# Nanobody substitutions against a Myxococcia J domain-containing protein

The target is a J domain-containing protein from Myxococcia: MTAESNEFVKRVAGWLQVLDHIDYYQLLQVDPRASLGQIREAYHRQSKLFHPDRYFHLADDKLKKAIYRISKRVTEAYVTLRDPRKRQFYDKQLVESERRLLRYTEQSEQQDKEEKKQQKAKTEKGRQLYQQGMQEMKRKNFVAAERTFKMAMAYEPDNELFKQLAEEAGRNIKTDYRIK

The starting binder is a nanobody, numbered sequentially: QVQLVESGGGLVQAGGSLRLSCAASGRTSRLLMMGWFRQAQGKEREFVATIILPKGSTYYTNSVKGRFTISRDDATNTVYLQMNSLKPEDTAIYYCAASQFTPFLREDPNSDYDYWGQGTQVTVSS

A model of the two together, with the target as the first chain:
């Protein structure tokens, strides 16, 4: 084993010591505020360093498995961080879990969405109307959205979120009539 | 982003003991490694000890093994270097160092450490 190969083995060992204790930004060696361009450049750098084609000839199967595991995590980090929606969820998860949850999964995002839907309304009818009104807001159907949220207020009179959403929808209706 | 402040240096007789402290402040939750380096007059800065924060694993240069102990207090983000059986050869400025990135060349000050303290003088008289 050459001196270069020995140094690489030490690098792999160092990464393995911390792999389950670092976030994706640490894995890519970028600032958490990094731009998509900086993340892409970091991904290419890290991906080349741990590319299996450079190391598949090594006789040590445990070392090859370690390199593959790191390479997969590098790819996972990039796929998550390049998607603005997944990145936003991931950043929130880091803070809310106090860094106990360092990896993104679609299951964890879906579970968070279900929990937040249940927090939005106390009744099943209120929850249905919330979902309908939010979809109408997304499609910019503000007249329908205002009506839907006012109906949700009738089912949950003390729900301040429904009041705020009805008012927001109403403001967007008035804005549509303005000539700029 | 991370500030390191050393304390505990001073003058001590050979065979004596000192405890250095390094308090980290700022964005410390992402720190992965903290360590100590030293620089004697006219020499290059050299590795003394490091601790890998997630696992608590410790590493020492050969000349201090059995005499120096690195430890941490997670509650205060402070790392200690207990120096026993001090020798005149241990006389140096001792620097605390820290990294938020993956450690792999713990002994190389230019490769793995992003934050440095101002240093504290340790003088061991014969």
């Amino acid at each position: 084993m050459t001196a270069e190969s020995n140094e690489f083995v030490k690098r792999v060992a160092g990464w393995l010591q911390v792999l389950d204790h670092i976030d994706y930004y640490q894995l890519l060696q970028v600032d958490p505020r990094a731009s998509l361009g900086q993340i892409r450049e970091a991904y290419h750098r890290q991906s080349k360093l741990f590319h299996p084609d450079r190391y598949f000839h090594l006789a040590d199967d445990k070392l090859k498995k370690a390199i593959y595991r790191i390479s997969k995590r590098v790819t996972e980090a990039y796929v998550t961080l390049r998607d603005p929606r997944k990145r936003q969820f991931y950043d929130k998860q880091l803070v809310e879990s106090e860094r106990r949850l360092l990896r993104y999964t679609e299951q964890s995002e879906q579970q968070d969405k279900e929990e937040k839907k249940q927090q939005k309304a106390k009744t099943e009818k209120g929850r249905q109307l919330y979902q309908q009104g939010m979809q109408e807001m997304k499609r910019k159907n503000f007249v329908a959205a205002e009506r839907t949220f006012k109906m949700a207020m009738a089912y949950e009179p003390d729900n301040e979120l429904f009041k705020q959403l009805a008012e927001e929808a109403g403001r967007n209706i008035k804005t549509d009539y303005r000539i700029k | 982003q991370v500030q390191l402040v050393e304390s505990g240096g001073g003058l001590v007789q050979a065979g004596g003991s000192l405890r250095l402290s390094c308090a980290a402040s700022g964005r410390t939750s992402r720190l992965l490694m903290m360590g100590w380096f030293r620089q004697a007059q006219g020499k290059e800065r050299e590795f003394v000890a490091t601790i890998i924060l997630p696992k608590g694993s410790t590493y020492y240069t050969n000349s201090v093994k059995g005499r120096f102990t690195i430890s941490r207090d997670d509650a205060t983000n402070t790392v200690y270097l207990q120096m026993n059986s001090l020798k005149p050869e241990d006389t140096a400025i001792y620097y605390c160092a820290a990294s938020q990135f993956t450690p792999f060349l713990r002994e190389d000050p230019n490769s793995d450490y992003d934050y440095w303290g101002q240093g504290t003088q340790v003088t061991v008289s014969s």

All structures and substitution effects here are inferred from computer predictions, not measured.

## P54R/F101P

Does P54R/F101P improve or worsen predicted binding? It worsens it greatly. In the starting binder, Pro54 in CDR2 rests against target His21, and Phe101 in CDR3 against target Gln29. The variant has no reliable pose. Removing one proline and adding another may disturb both loops.

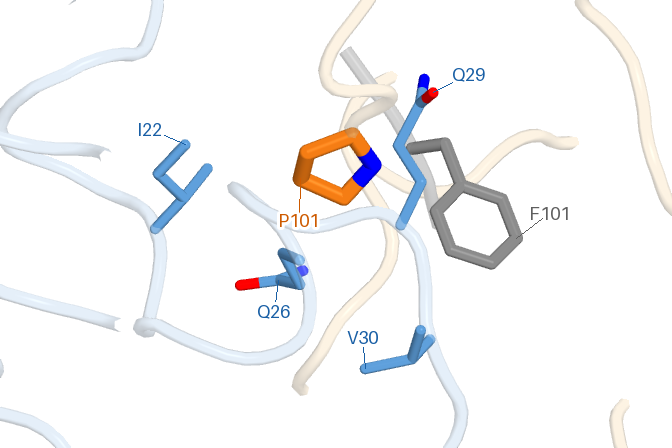
F101P overlaid on the earlier pose near target Gln26 and Gln29, with the old side chain gray, the new orange and target residues blue. Here and below, any dashes link polar atoms that lie close in one sampled model; some don't hold up in repeat predictions, and the text doesn't count them.

## P54T/T102L

Is P54T/T102L likely to harm binding? Yes, it is predicted to be harmful. Binder Thr102 originally lies against target Trp15 and Val18, but this variant cannot be placed confidently. Both rounds replace Pro54, suggesting that it matters without isolating it.

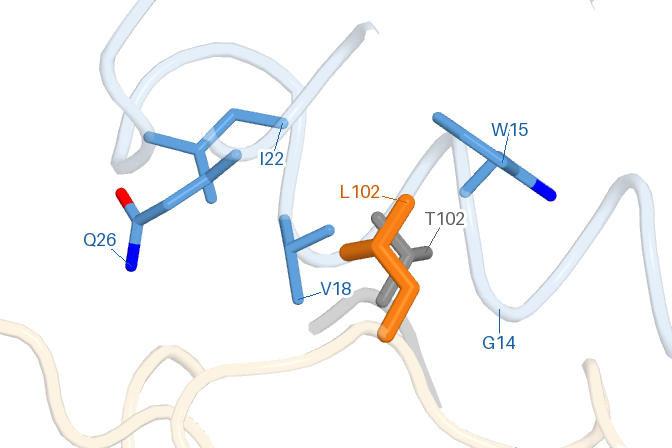
T102L near target Trp15 and Val18.

## Y59T/T102Y

What happens to binding with Y59T/T102Y? It is predicted to improve greatly, making this the best design so far. Tyr102 keeps the contacts with target Trp15 and Val18, adds Gly14 and forms a backbone hydrogen bond with Gln29. A broad ring plausibly suits the surface left open by glycine.

In CDR2, Thr59 loses the hydrogen bond to target Gln17, while binder Ser57 gains one. Neither substitution can claim sole credit.

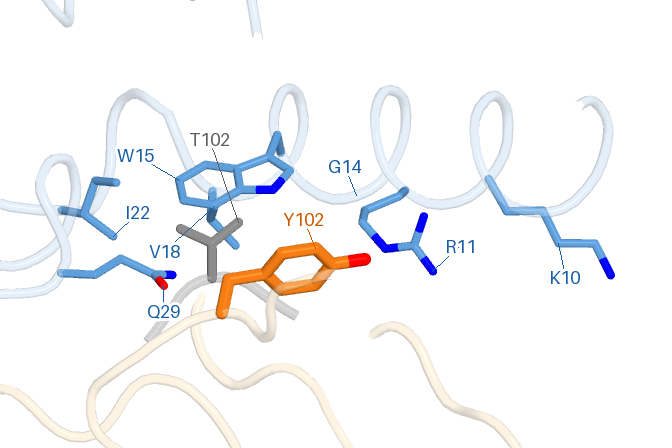
T102Y near target Gly14, Trp15 and Val18.

## K55L/F101H

Would K55L/F101H be preferred over the best design so far? No, it is predicted to bind less well. Leu55 in CDR2 sits closer to target Gln17 and His21 than lysine does, but His101 keeps only Gln29 of phenylalanine's two partners, losing Gln26. Binder Ser57 also loses its hydrogen bond, and these losses may outweigh the gain.

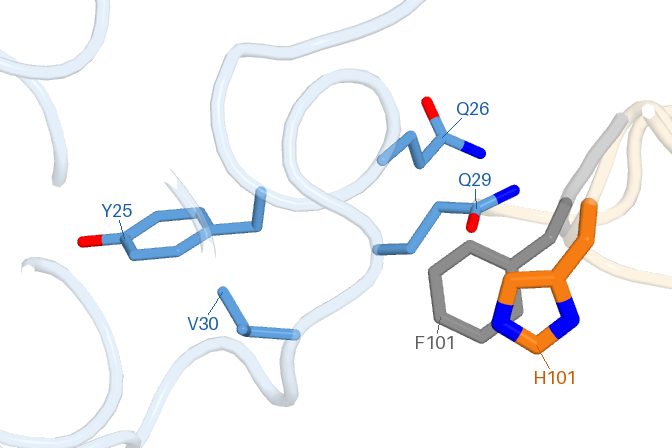
F101H near target Gln26 and Gln29.

## I52V

Does I52V help or hurt predicted binding? Neither; it looks neutral and is not kept. Ile52 in CDR2 only grazes target Gln17 and Val18, and valine still grazes Val18, so the missing carbon probably contributes little.

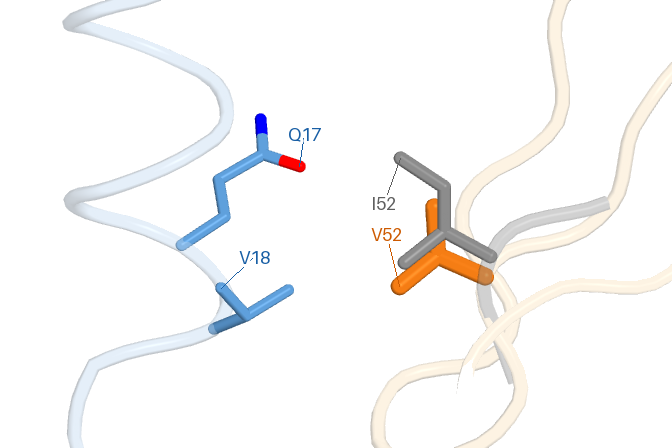
I52V near target Gln17 and Val18.

## S29N/L105I/D112K

Is S29N/L105I/D112K likely to be harmful? No, it is predicted to be beneficial and becomes the best design so far. Asn29 in CDR1 turns a faint contact with target Arg99 into packing and a backbone hydrogen bond. In CDR3, Leu105 only brushes target Arg11, whereas Ile105 nestles against Phe8, Arg11 and Phe50, largely hydrophobic company that suits it. Lys112 hydrogen-bonds to target Gln29, where aspartate has no lasting contact. Any of the three could contribute.

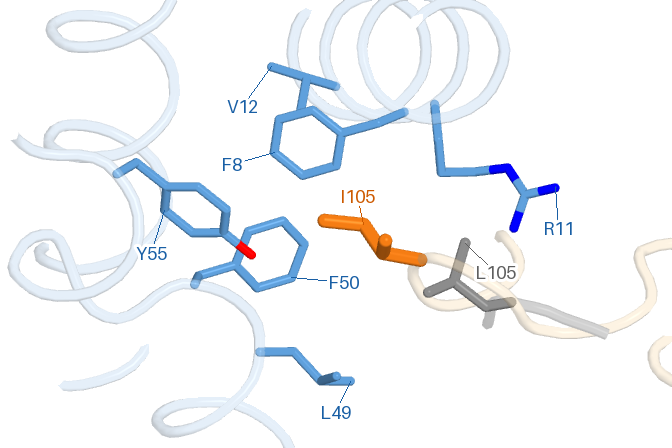
L105I near target Phe8, Arg11 and Phe50, with the old binder overlaid on the new pose.

## F101S/Y102E/R106Y

What happens with F101S/Y102E/R106Y? Predicted binding gets much weaker, and the pose moves. Ser101 trades packing on target Gln26 and Gln29 for a backbone hydrogen bond to Gln29. Glu102 forms a salt bridge with target Arg11 but abandons Gly14, Trp15 and Val18. Tyr106 touches target Gln17 instead of pairing with Glu4. The new polar contacts apparently cannot replace the lost packing.

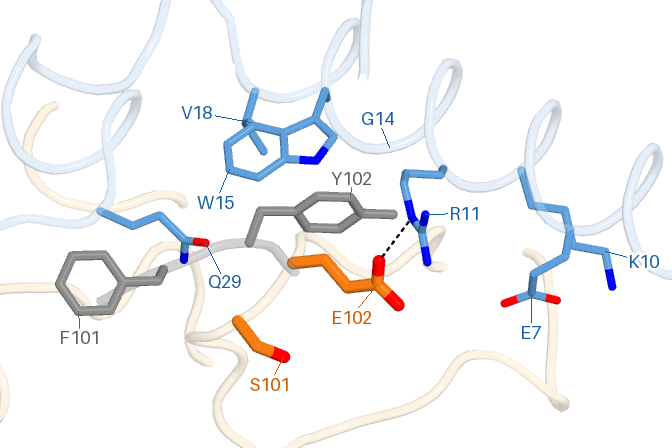
Y102E and F101S near target Arg11, Trp15 and Gln29.

## L32R/F101D/P103T

Would L32R/F101D/P103T be preferred for engaging the target? No, the best design so far is predicted to bind far better. Leu32 in CDR1 normally covers target Val18 and Ile22, while Pro103 lies against target Arg11 and makes a backbone hydrogen bond with Trp15. No dependable pose emerges, perhaps because charges replace two hydrophobic contact residues and CDR3 loses rigidity.

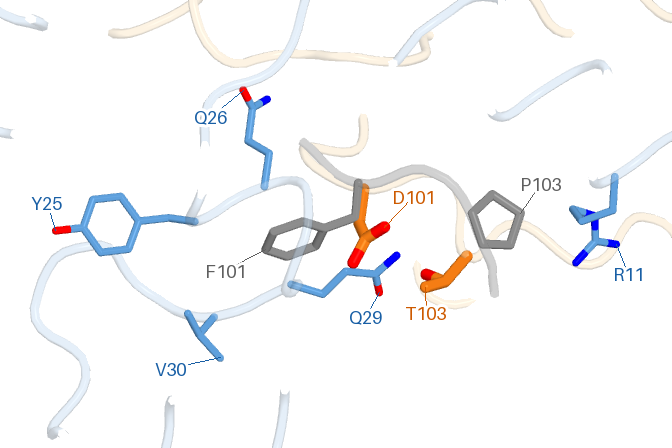
F101D and P103T overlaid on the earlier pose near target Arg11, Gln26 and Gln29.

## N29S

Does N29S improve or worsen predicted binding? Neither, so Asn29 stays. Serine gives up the hydrogen bond and most contact with target Arg99 at no evident cost. The earlier triple substitution therefore probably owes its gain to Ile105, Lys112 or both.

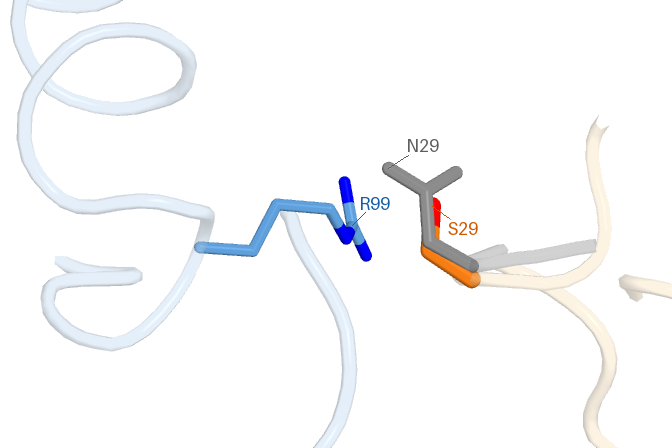
N29S beside target Arg99.

## F101Y/Y102L

Is F101Y/Y102L likely to harm binding? Yes, the prediction is weaker. Tyr101 preserves the contacts with target Gln26 and Gln29. Leu102 retains most of tyrosine's partners but loses target Arg11. That shorter reach may be the cost, although the new hydroxyl at 101 could also matter.

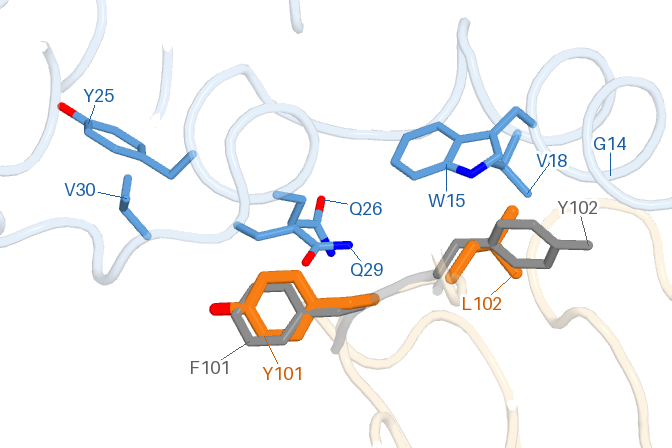
Y102L and F101Y near target Trp15, Val18, Gln26 and Gln29.

## R106H

What happens to binding with R106H? It is predicted to stay roughly unchanged, and Arg106 remains. Histidine only skims target Arg11, losing both the salt bridge with Glu4 and the like-charge approach to Arg54. Those effects may cancel, or both may be minor.

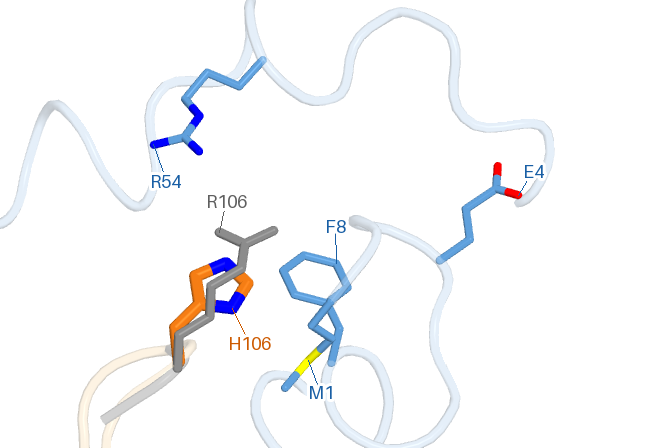
R106H near target Glu4 and Arg54.

## L32E

Would L32E be preferred over the best design so far? No, its predicted binding is far worse, with no trustworthy pose. This single substitution puts a carboxylate where leucine meets target Val18 and Ile22. Burying a charge there is probably costly, which also fits the variant carrying Arg32.

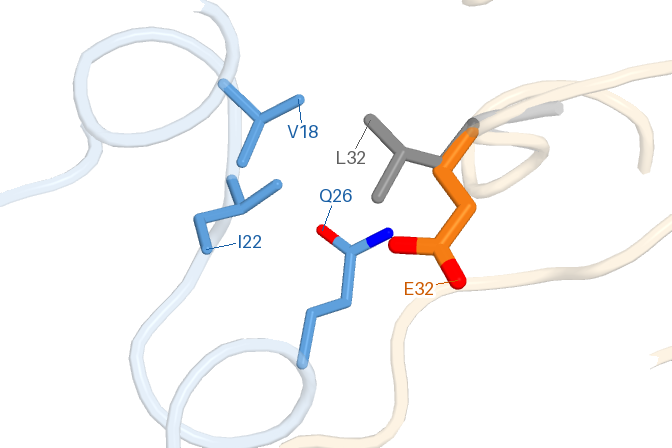
L32E overlaid on the earlier pose near target Val18 and Ile22.

## Y102W/E107F

Does Y102W/E107F improve or worsen predicted binding? It worsens it sharply, and the pose changes. Trp102 still covers target Gly14, Trp15 and Val18 but loses Arg11 and the bond to Gln29. Phe107 loses glutamate's backbone hydrogen bond with target Arg11, and binder residues 103 and 104 lose theirs too. Either bulky newcomer might displace CDR3.

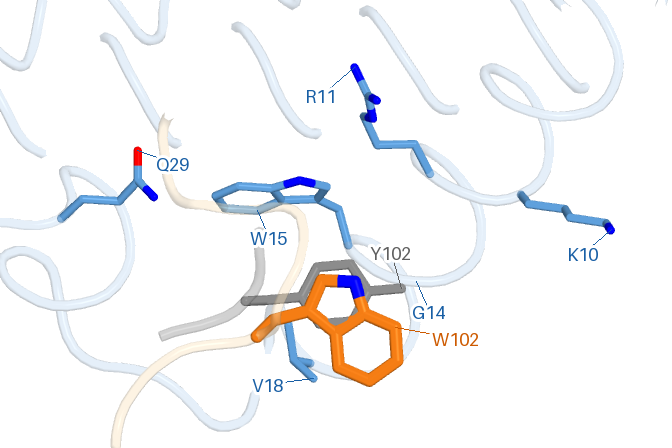
Y102W near target Arg11, Gly14, Trp15 and Val18.

## I52N/R106K/P109D

Is I52N/R106K/P109D likely to be harmful? Yes, severely so in the prediction. Asn52 remains marginal, Lys106 loses the salt bridge with target Glu4, and Asp109 loses proline's light contact with target Arg11. The binder repositions, taking Tyr102 off target Arg11 and Gly14. Since His106 is tolerated, altered loop shape from position 52 or 109 is a plausible cause.

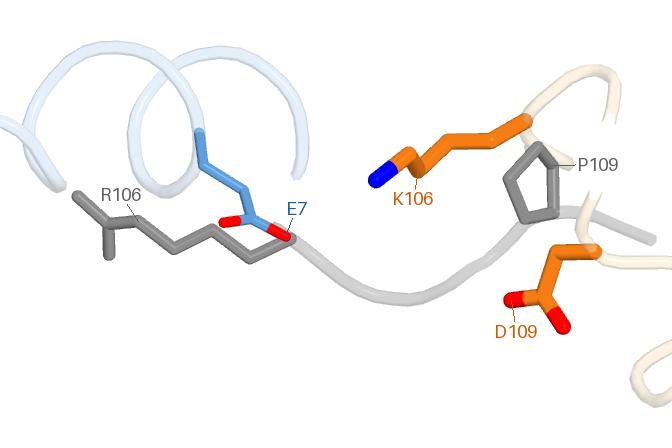
R106K and P109D with target Glu7, the old binder overlaid on the new pose.

## Y102L/F104Y

What happens with Y102L/F104Y? Predicted binding falls steeply. Leu102 now touches only target Gly14 and Trp15. Binder Phe104 contacts target Gln29, Arg45, Gln46 and Leu49 and makes a backbone hydrogen bond with Arg11, whereas Tyr104 merely lies against Arg11. The added hydroxyl may not fit, though position 102 changes too.

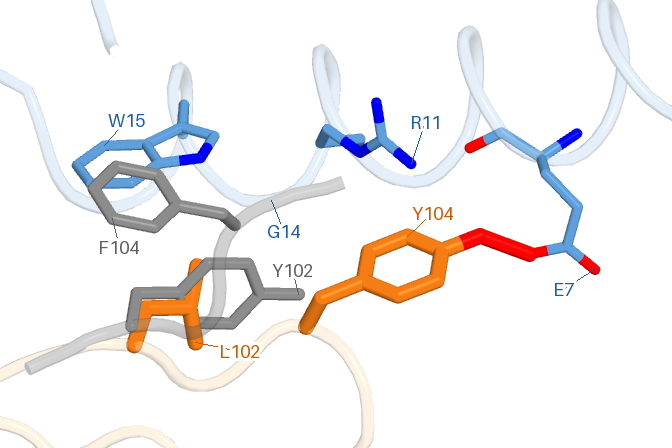
F104Y and Y102L near target Arg11, Gly14 and Trp15, with the old binder overlaid on the new pose.

## Y102M/F104W

Would Y102M/F104W be preferred for engaging the target? No, it is predicted to bind much less well. Met102 loses target Arg11 and Gln29, while Trp104 touches only Arg11 and Leu49 and lacks the backbone bond. Binder Ile105 also leaves target Phe8. Crowding at 104, the missing tyrosine or both may unseat the loop.

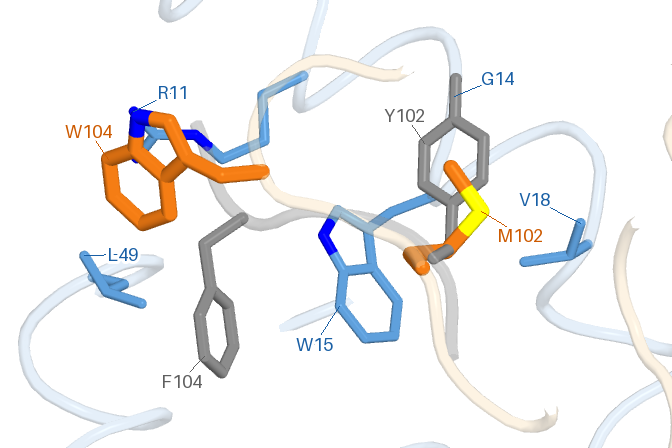
F104W and Y102M near target Arg11, Trp15 and Leu49, with the old binder overlaid on the new pose.

## F104A

Does F104A improve or worsen predicted binding? It improves it, and the substitution is kept. Alanine preserves the backbone hydrogen bond with target Arg11 while shedding the ring's contacts with Gln29, Arg45, Gln46 and Leu49. Contacts alone do not explain the gain. Relief of crowding is possible and would fit the variants with larger rings.

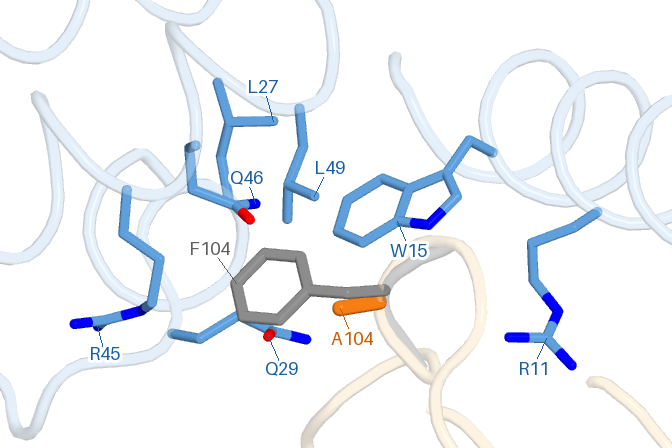
F104A near target Arg11, Gln29, Gln46 and Leu49.

## What the predictions favor

The best design overall carries S29N/Y59T/T102Y/F104A/L105I/D112K and is predicted to bind far better than the start, with a confidently modelled interface.

Its sequence is: QVQLVESGGGLVQAGGSLRLSCAASGRTNRLLMMGWFRQAQGKEREFVATIILPKGSTTYTNSVKGRFTISRDDATNTVYLQMNSLKPEDTAIYYCAASQFYPAIREDPNSKYDYWGQGTQVTVSS

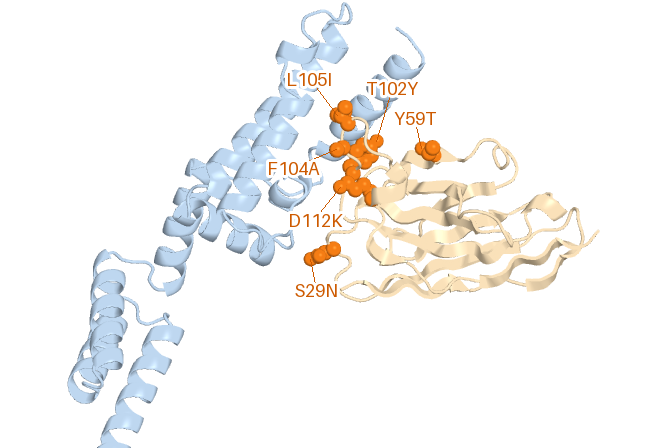
The final complex, with the target pale blue, the binder pale orange and side chains that differ from the start as orange spheres.

The predictions favor a CDR3 that places Tyr102 across target Arg11, Gly14, Trp15 and Val18, Phe101 against Gln26 and Gln29, and hydrophobic Ile105 against Phe8 and Phe50. A small residue suits binder position 104, which joins Pro103 and Glu107 in backbone hydrogen bonds with target Arg11 and Trp15.

Elsewhere, they favor hydrophobic Leu32 over target Val18 and Ile22. Binder Arg30 retains its salt bridge with target Asp23, though it is never varied. Positions 29, 52 and 106 tolerate serine, valine and histidine, respectively.

The clearest thing to avoid is a charge at binder position 32. Larger rings at 104, replacements for Phe101 or Tyr102, and loss of the prolines at 54, 103 or 109 also look unfavorable, though each is tested only alongside other substitutions.